Ranked variants of a nanobody designed against the repressor YvoA

Target, the HTH-type transcriptional repressor YvoA from Synergistota: MRSLDRESPVPLYYQLKEILLGMVDDGDLAPGDLVPSERDICDRFSISRMTASKAVSALVDEGVFRRERGRGTFVSYPKTTCTSSSLTGFTENIRAAGLAATTEILSFEEEEASRAIRESLQLSHRESAVFNILRLRYVDGEPFSLENVWAPKCRFPGFSRDMLEGRSLYALMRERFGMKLTHASQTIEPVLCSDFEARNLDVDSGTPVLLFRRVAYAEPMIPVEYSKCIYRGKRFKYEISFGI

Starting nanobody: DVQLVESGGGLVQAGGSLRLSCAASGFTFSLYNMYWGRQAPGKGREWVSGITQNGVLKAYASSVKGRFTISRDNAKNTLYLQMNNLKPEDTALYYCAKFSTDANSRNPNNYLGYWGQGTQVTVSS

In silico complex, binder last:
Amino acid sequence: MRSLDRESPVPLYYQLKEILLGMVDDGDLAPGDLVPSERDICDRFSISRMTASKAVSALVDEGVFRRERGRGTFVSYPKTTCTSSSLTGFTENIRAAGLAATTEILSFEEEEASRAIRESLQLSHRESAVFNILRLRYVDGEPFSLENVWAPKCRFPGFSRDMLEGRSLYALMRERFGMKLTHASQTIEPVLCSDFEARNLDVDSGTPVLLFRRVAYAEPMIPVEYSKCIYRGKRFKYEISFGI
Amino acid sequence: DVQLVESGGGLVQAGGSLRLSCAASGFTFSLYNMYWGRQAPGKGREWVSGITQNGVLKAYASSVKGRFTISRDNAKNTLYLQMNNLKPEDTALYYCAKFSTDANSRNPNNYLGYWGQGTQVTVSS
């Protein structure tokens, strides 16, 4: 199907990367398959070991391939898809896909909201106290996302870490606090992992990740939660469908 | 001090249209979510529509969805409500509101703290 064009200004490793990616896209390399060795690739395409290694490493960095120490390089299984069905919650979406979802509370503190948090939650100076909650989310026992939440204390009377433990925050909002969650506003941007985030997500520092910033609203369009969520880029994709 | 002045109400036949305006002053309009509410004779206040400070998220009560459109012009400090296909049930005094948290913890649902005087909309059959 594809051969390298040595006359092209495009580097050979990049051309090879695209050829291998095309084989995955076409189904010639299926999820879980052993990727041809770098030697096999070198022989097939008449290229240096360095070129083959660079192309394979790029696809590993992108999450298309994964290295298993002592066993070789394999085609990754499809990323976990999260959809814009925003108010059913992470746990419910993951379980609907047949996967196990768990959550660890890393911290649960009361604090005065920063100016940015006050503006996002529309809080007055008098009612600027918030709960700040940091949670690490797992899918099938592996770290998946790190979630930082700010919730206005005035909307959450009697809220505590114990109340949240082992529970969905959105379920608590509906069931204990009487909130009818109706809307969310969200932005998505690429960022690089900090050292702290990398340790918790079990990735290298500086790994690209997606940062989601969200405000959730209860009827009648009252902001009740601001969140920052970082998703492990190799395990995650976000799907949006809309009419035009 | 916060001031909200509604206009554009009037008498209209069922099926007709009106556009309400709300001129805002006394605060930085572009930083706040804004809302329309209404009160029919002998009834409680009903939320109608809301819009975020940047205009991206818009929400509507089920009774008006598909007929009413909220919008804002942050350069003119003005909130709008386009009302189409009006029904006699839409007859009410219409208020614009700025989001505010009521400091009285005994009433946590009073989030529409600053209100204009309202503009009357009357829909005849």

The site centred on target loop residue Gln122 and the strands and turn spanning Tyr217 to Pro223. The nanobody hydrogen-bonded to target Gln122 through the backbones of Leu31 and Asn33, while its Tyr35, Trp47, Thr52, Leu57, Ala59, Phe99 and Tyr111 covered the strands and turn. Numbering is sequential along each chain, and residues below belong to the nanobody unless assigned to the target. All structures and effects came from comparing computed predictions, and none was measured. Each design was compared with the best so far, termed the parent sequence.

With Gly50Phe and Gln53His together in CDR2, predicted binding strength was far lower than for the starting sequence. Gly50 had grazed target Met221 and Gln53 target Gln122, but the variant could not be placed reliably. A ring at position 50 may not have fitted, although neither swap was tested alone.

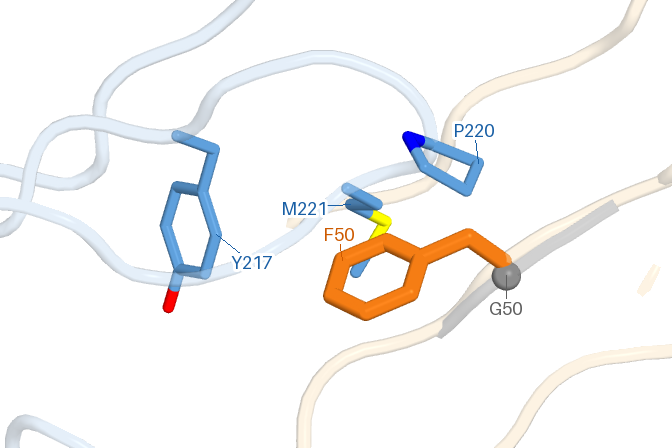
Gly50Phe laid onto the parent pose, with the old side chain gray, the new one orange and target Tyr217, Pro220 and Met221 blue. The close-ups each come from a single predicted structure, whose polar contacts are dashed; the description keeps to bonds found in a majority of the models.

Leu57Val diminished predicted affinity. In CDR2, leucine had rested against target His183 and Tyr217, whereas valine met His183, Ser185 and Met221. The shorter side chain probably could not reach the tyrosine ring, and leucine was kept.

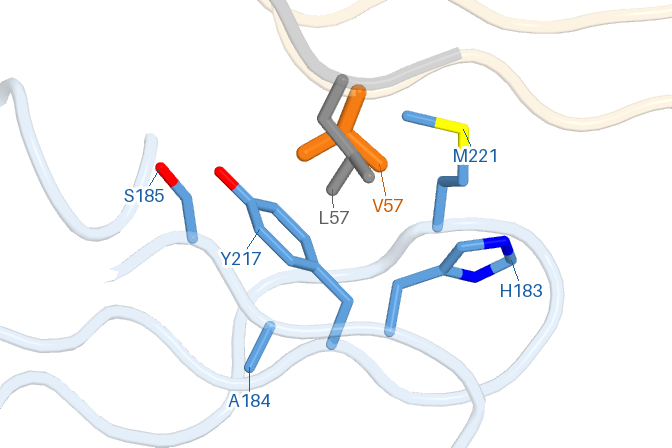
Leu57Val with target His183, Ala184, Ser185, Tyr217 and Met221.

Set against the parent sequence, Ala59Leu was about equal in modelled binding. The larger CDR2 side chain kept target Met221 and also reached His183, while Asp102 gained a hydrogen bond to target Ser124 and a salt bridge to target Arg126. These additions brought no evident benefit, and the swap was not retained.

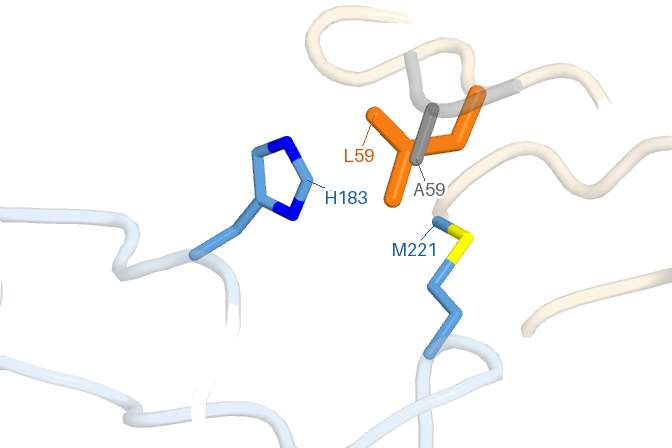
Ala59Leu with target His183 and Met221.

With Phe99Gln in CDR3, predicted binding was essentially unaffected. Glutamine still lay against target Gln122 and Ile222, and its new hydrogen bond to the Gln122 backbone may have offset the loss of packing on target Pro223. Phenylalanine stayed.

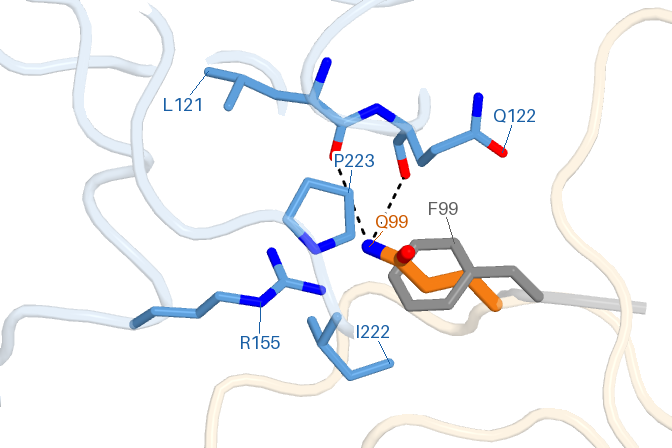
Phe99Gln with target Leu121, Gln122, Arg155, Ile222 and Pro223.

The Thr52Asn design was predicted to bind more strongly than the parent sequence, which it replaced. Threonine in CDR2 had packed against target Tyr217, while asparagine only brushed target Ser185, Tyr217 and Met221. These lighter contacts did not explain the gain.

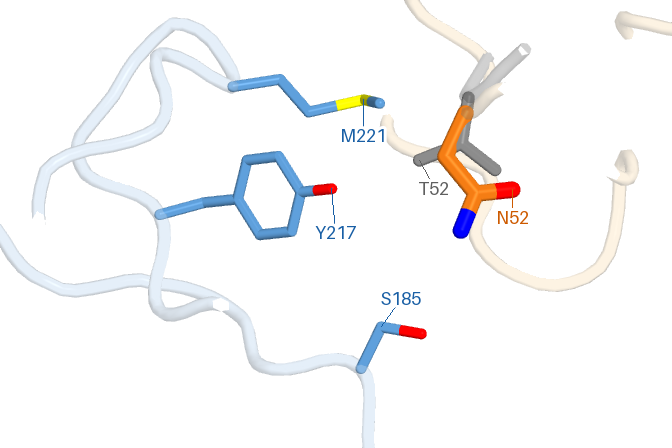
Thr52Asn with target Ser185, Tyr217 and Met221.

Computed binding strength for Ala59Arg was far below that of the parent sequence. Alanine had sat against target Met221, and with arginine no dependable complex emerged. Since leucine had been tolerated, arginine's charge or greater length probably suited this nonpolar contact poorly.

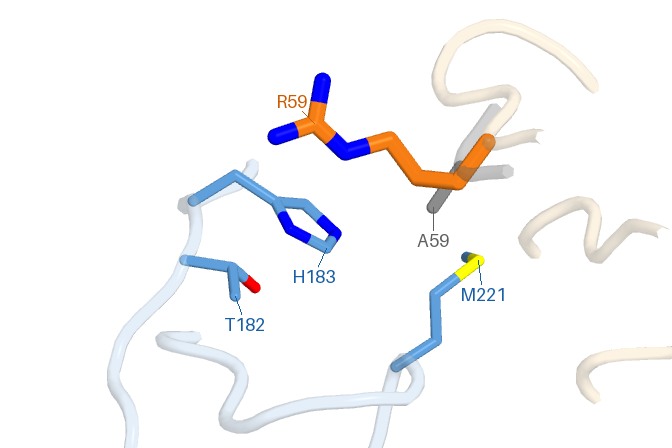
Ala59Arg with target Thr182, His183 and Met221.

Leu57Asp sharply diminished predicted affinity. Leucine had covered target His183, Tyr217 and Met221, and the variant's placement was uncertain. Burying a carboxylate there would probably be costly, which, together with the valine result, suggested a need for a hydrophobic side chain of sufficient reach.

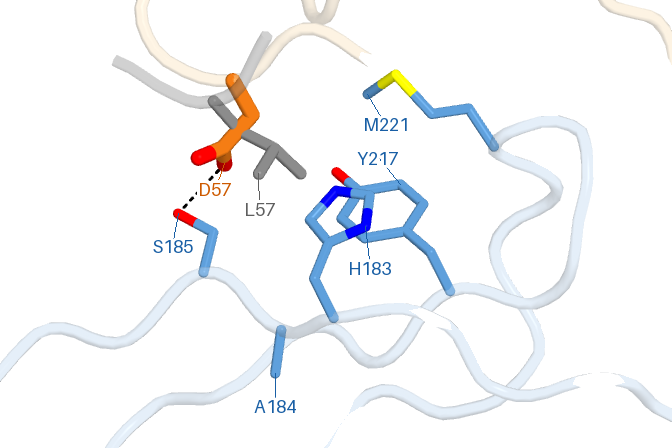
Leu57Asp with target His183, Ala184, Ser185, Tyr217 and Met221.

Compared with the parent sequence, Asp102Arg in CDR3 was practically indistinguishable in predicted binding. Aspartate had only skimmed target Ser124, Arg126 and Glu127, and arginine skimmed Glu127 alone. Such loose contact may explain why charge reversal was tolerated, even though Thr101 lost its hydrogen bond to the target Ser124 backbone. Aspartate was kept.

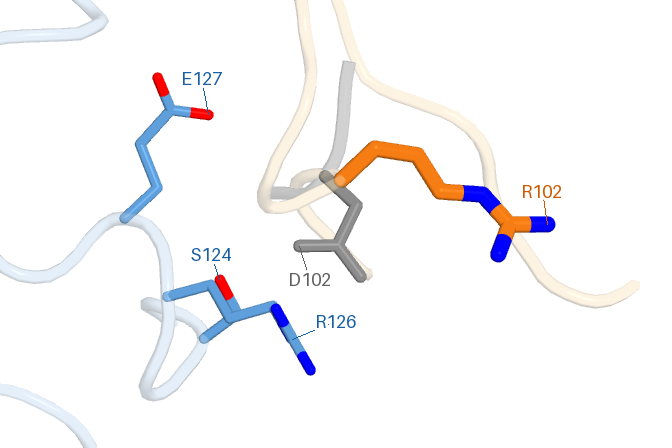
Asp102Arg with target Ser124, Arg126 and Glu127.

For Leu31His in CDR1, modelled binding hardly changed. Both residues hydrogen-bonded to target Gln122 through their own backbone, an interaction that should depend little on the side chain. The swap was not carried forward.

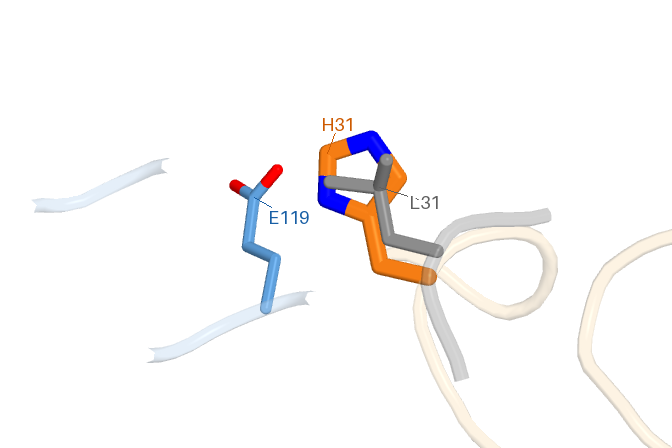
Leu31His with target Glu119.

The Gly50Asp design was expected to bind far less strongly than the parent sequence. Glycine had lain just within reach of target Met221, and aspartate left the nanobody without a credible pose. This single swap suggested that the position had little tolerance for added bulk, charge or both.

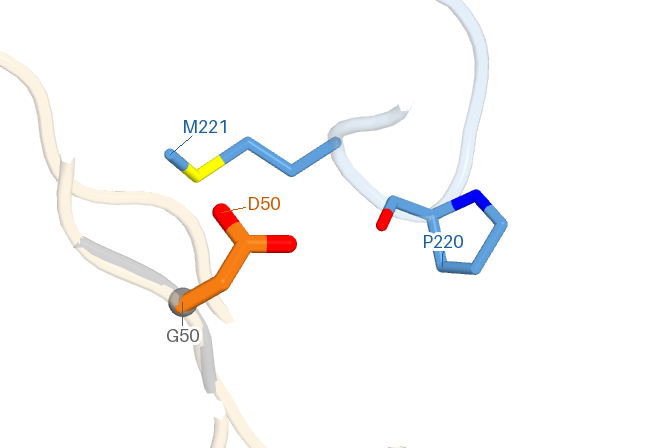
Gly50Asp laid onto the parent pose, with target Pro220 and Met221.

Predicted binding strength for Gln53Pro was higher than for the parent sequence, and the swap was adopted. Glutamine had lightly touched target Glu119, Gln122 and Tyr217, and proline grazed only Gln122. Nearby, Tyr32 now packed against target Gln122, and Asn33 gained hydrogen bonds to that residue and the target Met221 backbone, although Leu31 lost its backbone bond. Proline may have stiffened CDR2 and helped seat the neighbouring CDR1.

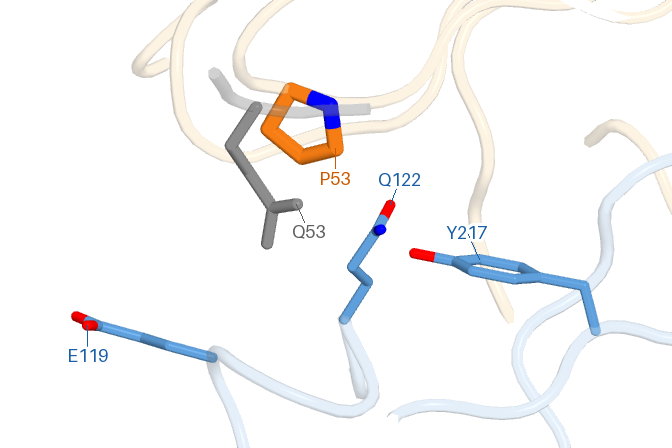
Gln53Pro with target Glu119, Gln122 and Tyr217.

Leu31Trp combined with Gly50Leu greatly diminished computed affinity. Leu31 had leaned on target Glu119 and Gly50 had bordered target Met221, but the variant yielded no trustworthy arrangement. Crowding at position 50 would agree with the earlier designs, although a contribution from tryptophan could not be excluded.

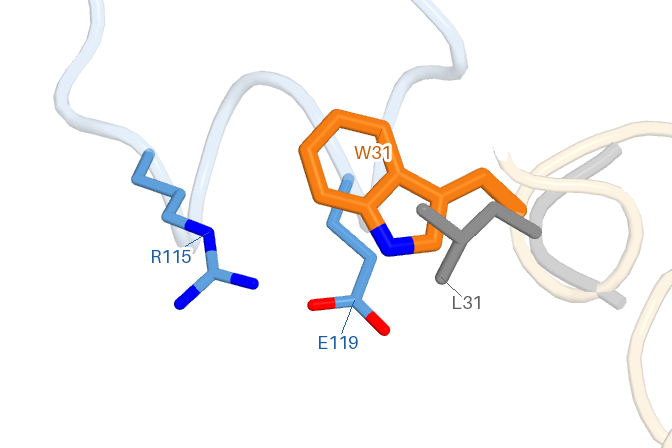
Leu31Trp with target Arg115 and Glu119.

When the design pairing Asn104Pro and Asn109Tyr was set against the parent sequence, its predicted binding was superior. In CDR3, Asn104 had scarcely reached target Arg126, and Asn109 had lacked a steady partner. Proline now packed against target Glu127 and Cys154, while tyrosine hydrogen-bonded to target Glu219 and lay against Pro220. Tyr111 also reached target Cys154, though Ala59 left target Met221. The broader CDR3 footprint probably accounted for the gain, which could not be assigned to either swap alone. Both were carried forward.

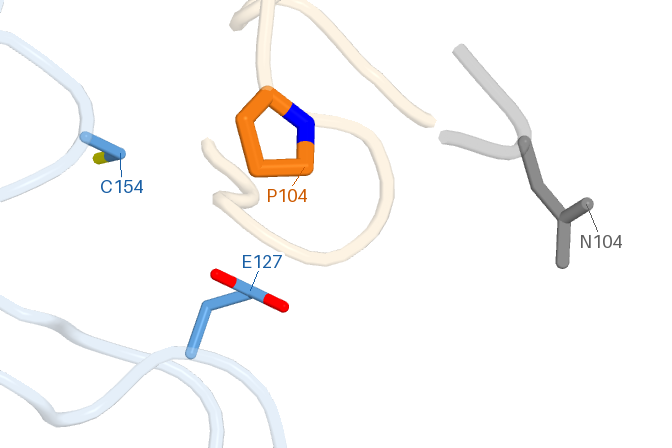
Asn104Pro with target Glu127 and Cys154, the previous nanobody laid onto the new pose.

With Asn33Thr and Phe99Leu, modelled binding suffered severely. Thr33 kept the hydrogen bonds to target Gln122 but lost asparagine's packing there and its bond to the target Met221 backbone. Leu99 retained target Gln122 and Pro223 but not Ile222, and Tyr109 lost its bond to target Glu219. Both original residues had bridged the two parts of the site, so either swap could have been responsible.

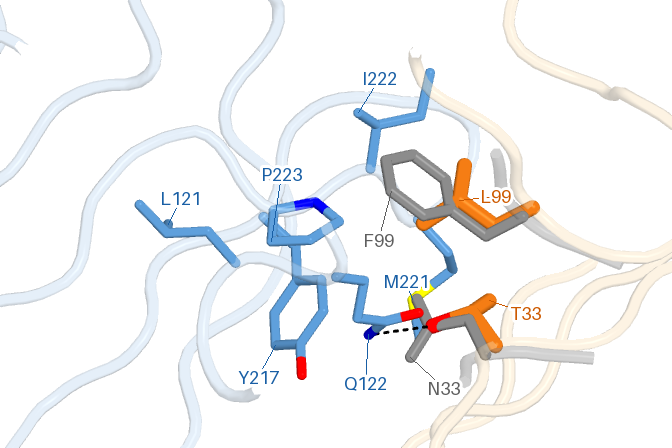
Asn33Thr and Phe99Leu with target Leu121, Gln122, Tyr217, Met221, Ile222 and Pro223.

The design carrying Tyr32Leu and Thr101Pro was predicted to bind much less strongly than the parent sequence. Leu32 still contacted target Gln122. Pro101 lay against target Leu123 and Ser124 but, having neither a hydroxyl nor an amide hydrogen, lost both of threonine's hydrogen bonds to Ser124. Positions 101, 104 and 111 all lost their packing on target Cys154. This pointed to a disturbed CDR3, though the swaps were not separated.

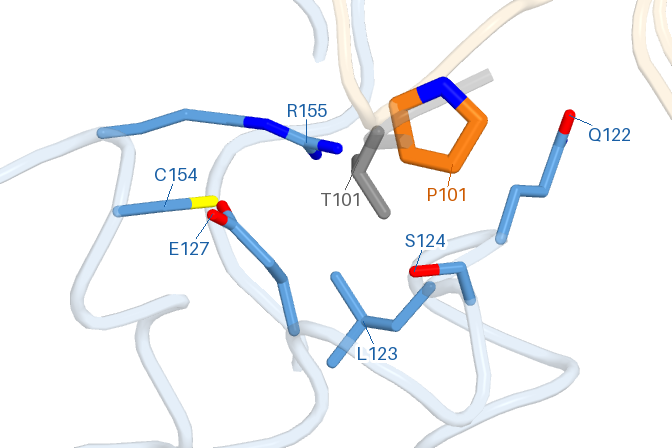
Thr101Pro with target Gln122, Leu123, Ser124, Glu127, Cys154 and Arg155.

Expected binding strength for Asp102Lys was far lower than for the parent sequence. Aspartate by now hydrogen-bonded to target Ser124, whereas lysine found no lasting contact. Tyr32 also lost its packing, and Asn33 its added bonds to target Gln122 and Met221. Arginine had been tolerated when position 102 was loosely engaged, so aspartate may have mattered more in this later parent sequence.

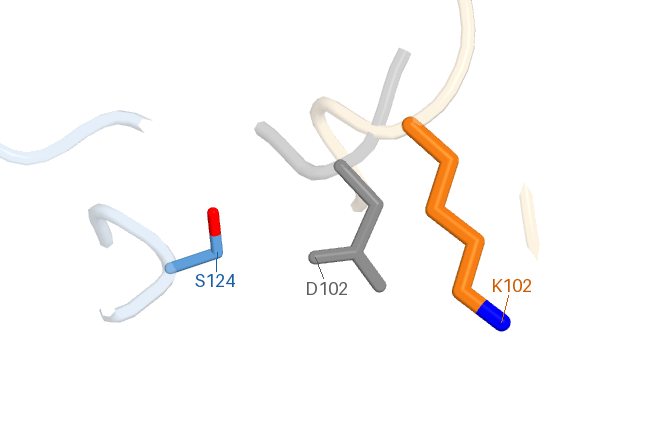
Asp102Lys with target Ser124.

Pro53Tyr greatly diminished predicted affinity. Like proline, tyrosine made only glancing contact with target Gln122, and it also brushed target Tyr217. The contacts did not account for the drop, which may have reflected the loss of proline's backbone restraint.

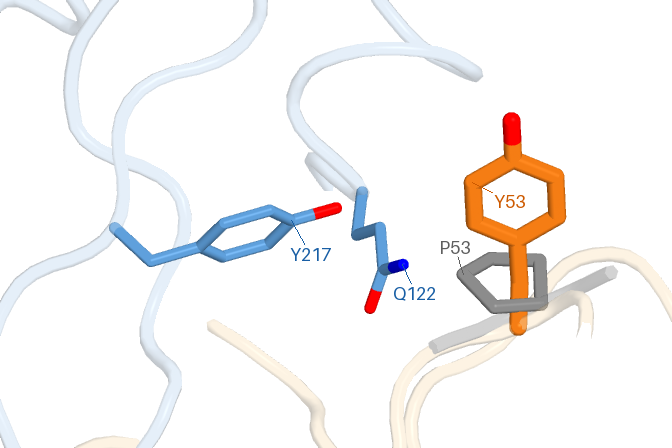
Pro53Tyr with target Gln122 and Tyr217.

The best design combined Thr52Asn, Gln53Pro, Asn104Pro and Asn109Tyr. It ranked far above the starting nanobody, and its interface was predicted with confidence.

Final nanobody: DVQLVESGGGLVQAGGSLRLSCAASGFTFSLYNMYWGRQAPGKGREWVSGINPNGVLKAYASSVKGRFTISRDNAKNTLYLQMNNLKPEDTALYYCAKFSTDAPSRNPYNYLGYWGQGTQVTVSS

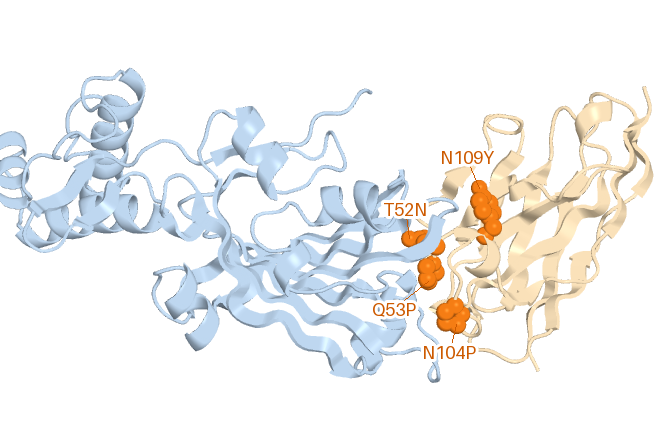
The final complex, with the target pale blue, the nanobody pale orange and side chains differing from the start as orange spheres.

Overall, the predictions favored polar partners for the target's Gln122 to Ser124 loop: Asn33 linking target Gln122 to the Met221 backbone, and Thr101 and Asp102 bonding to target Ser124. Over the target's strands and turn they favored hydrophobic or aromatic side chains at Tyr35, Trp47, Leu57 and Tyr111, with phenylalanine or glutamine at 99. They also preferred asparagine at 52, proline at 53, and the pairing of Pro104 and Tyr109, which extended CDR3 over target Cys154 and Glu219. Histidine at 31 and leucine at 59 were neutral. The predictions argued against replacing Gly50, shortening or charging Leu57, and placing arginine at 59, tyrosine at 53 or lysine at 102, as well as against the paired swaps that removed hydrogen bonds made by Asn33 or Thr101.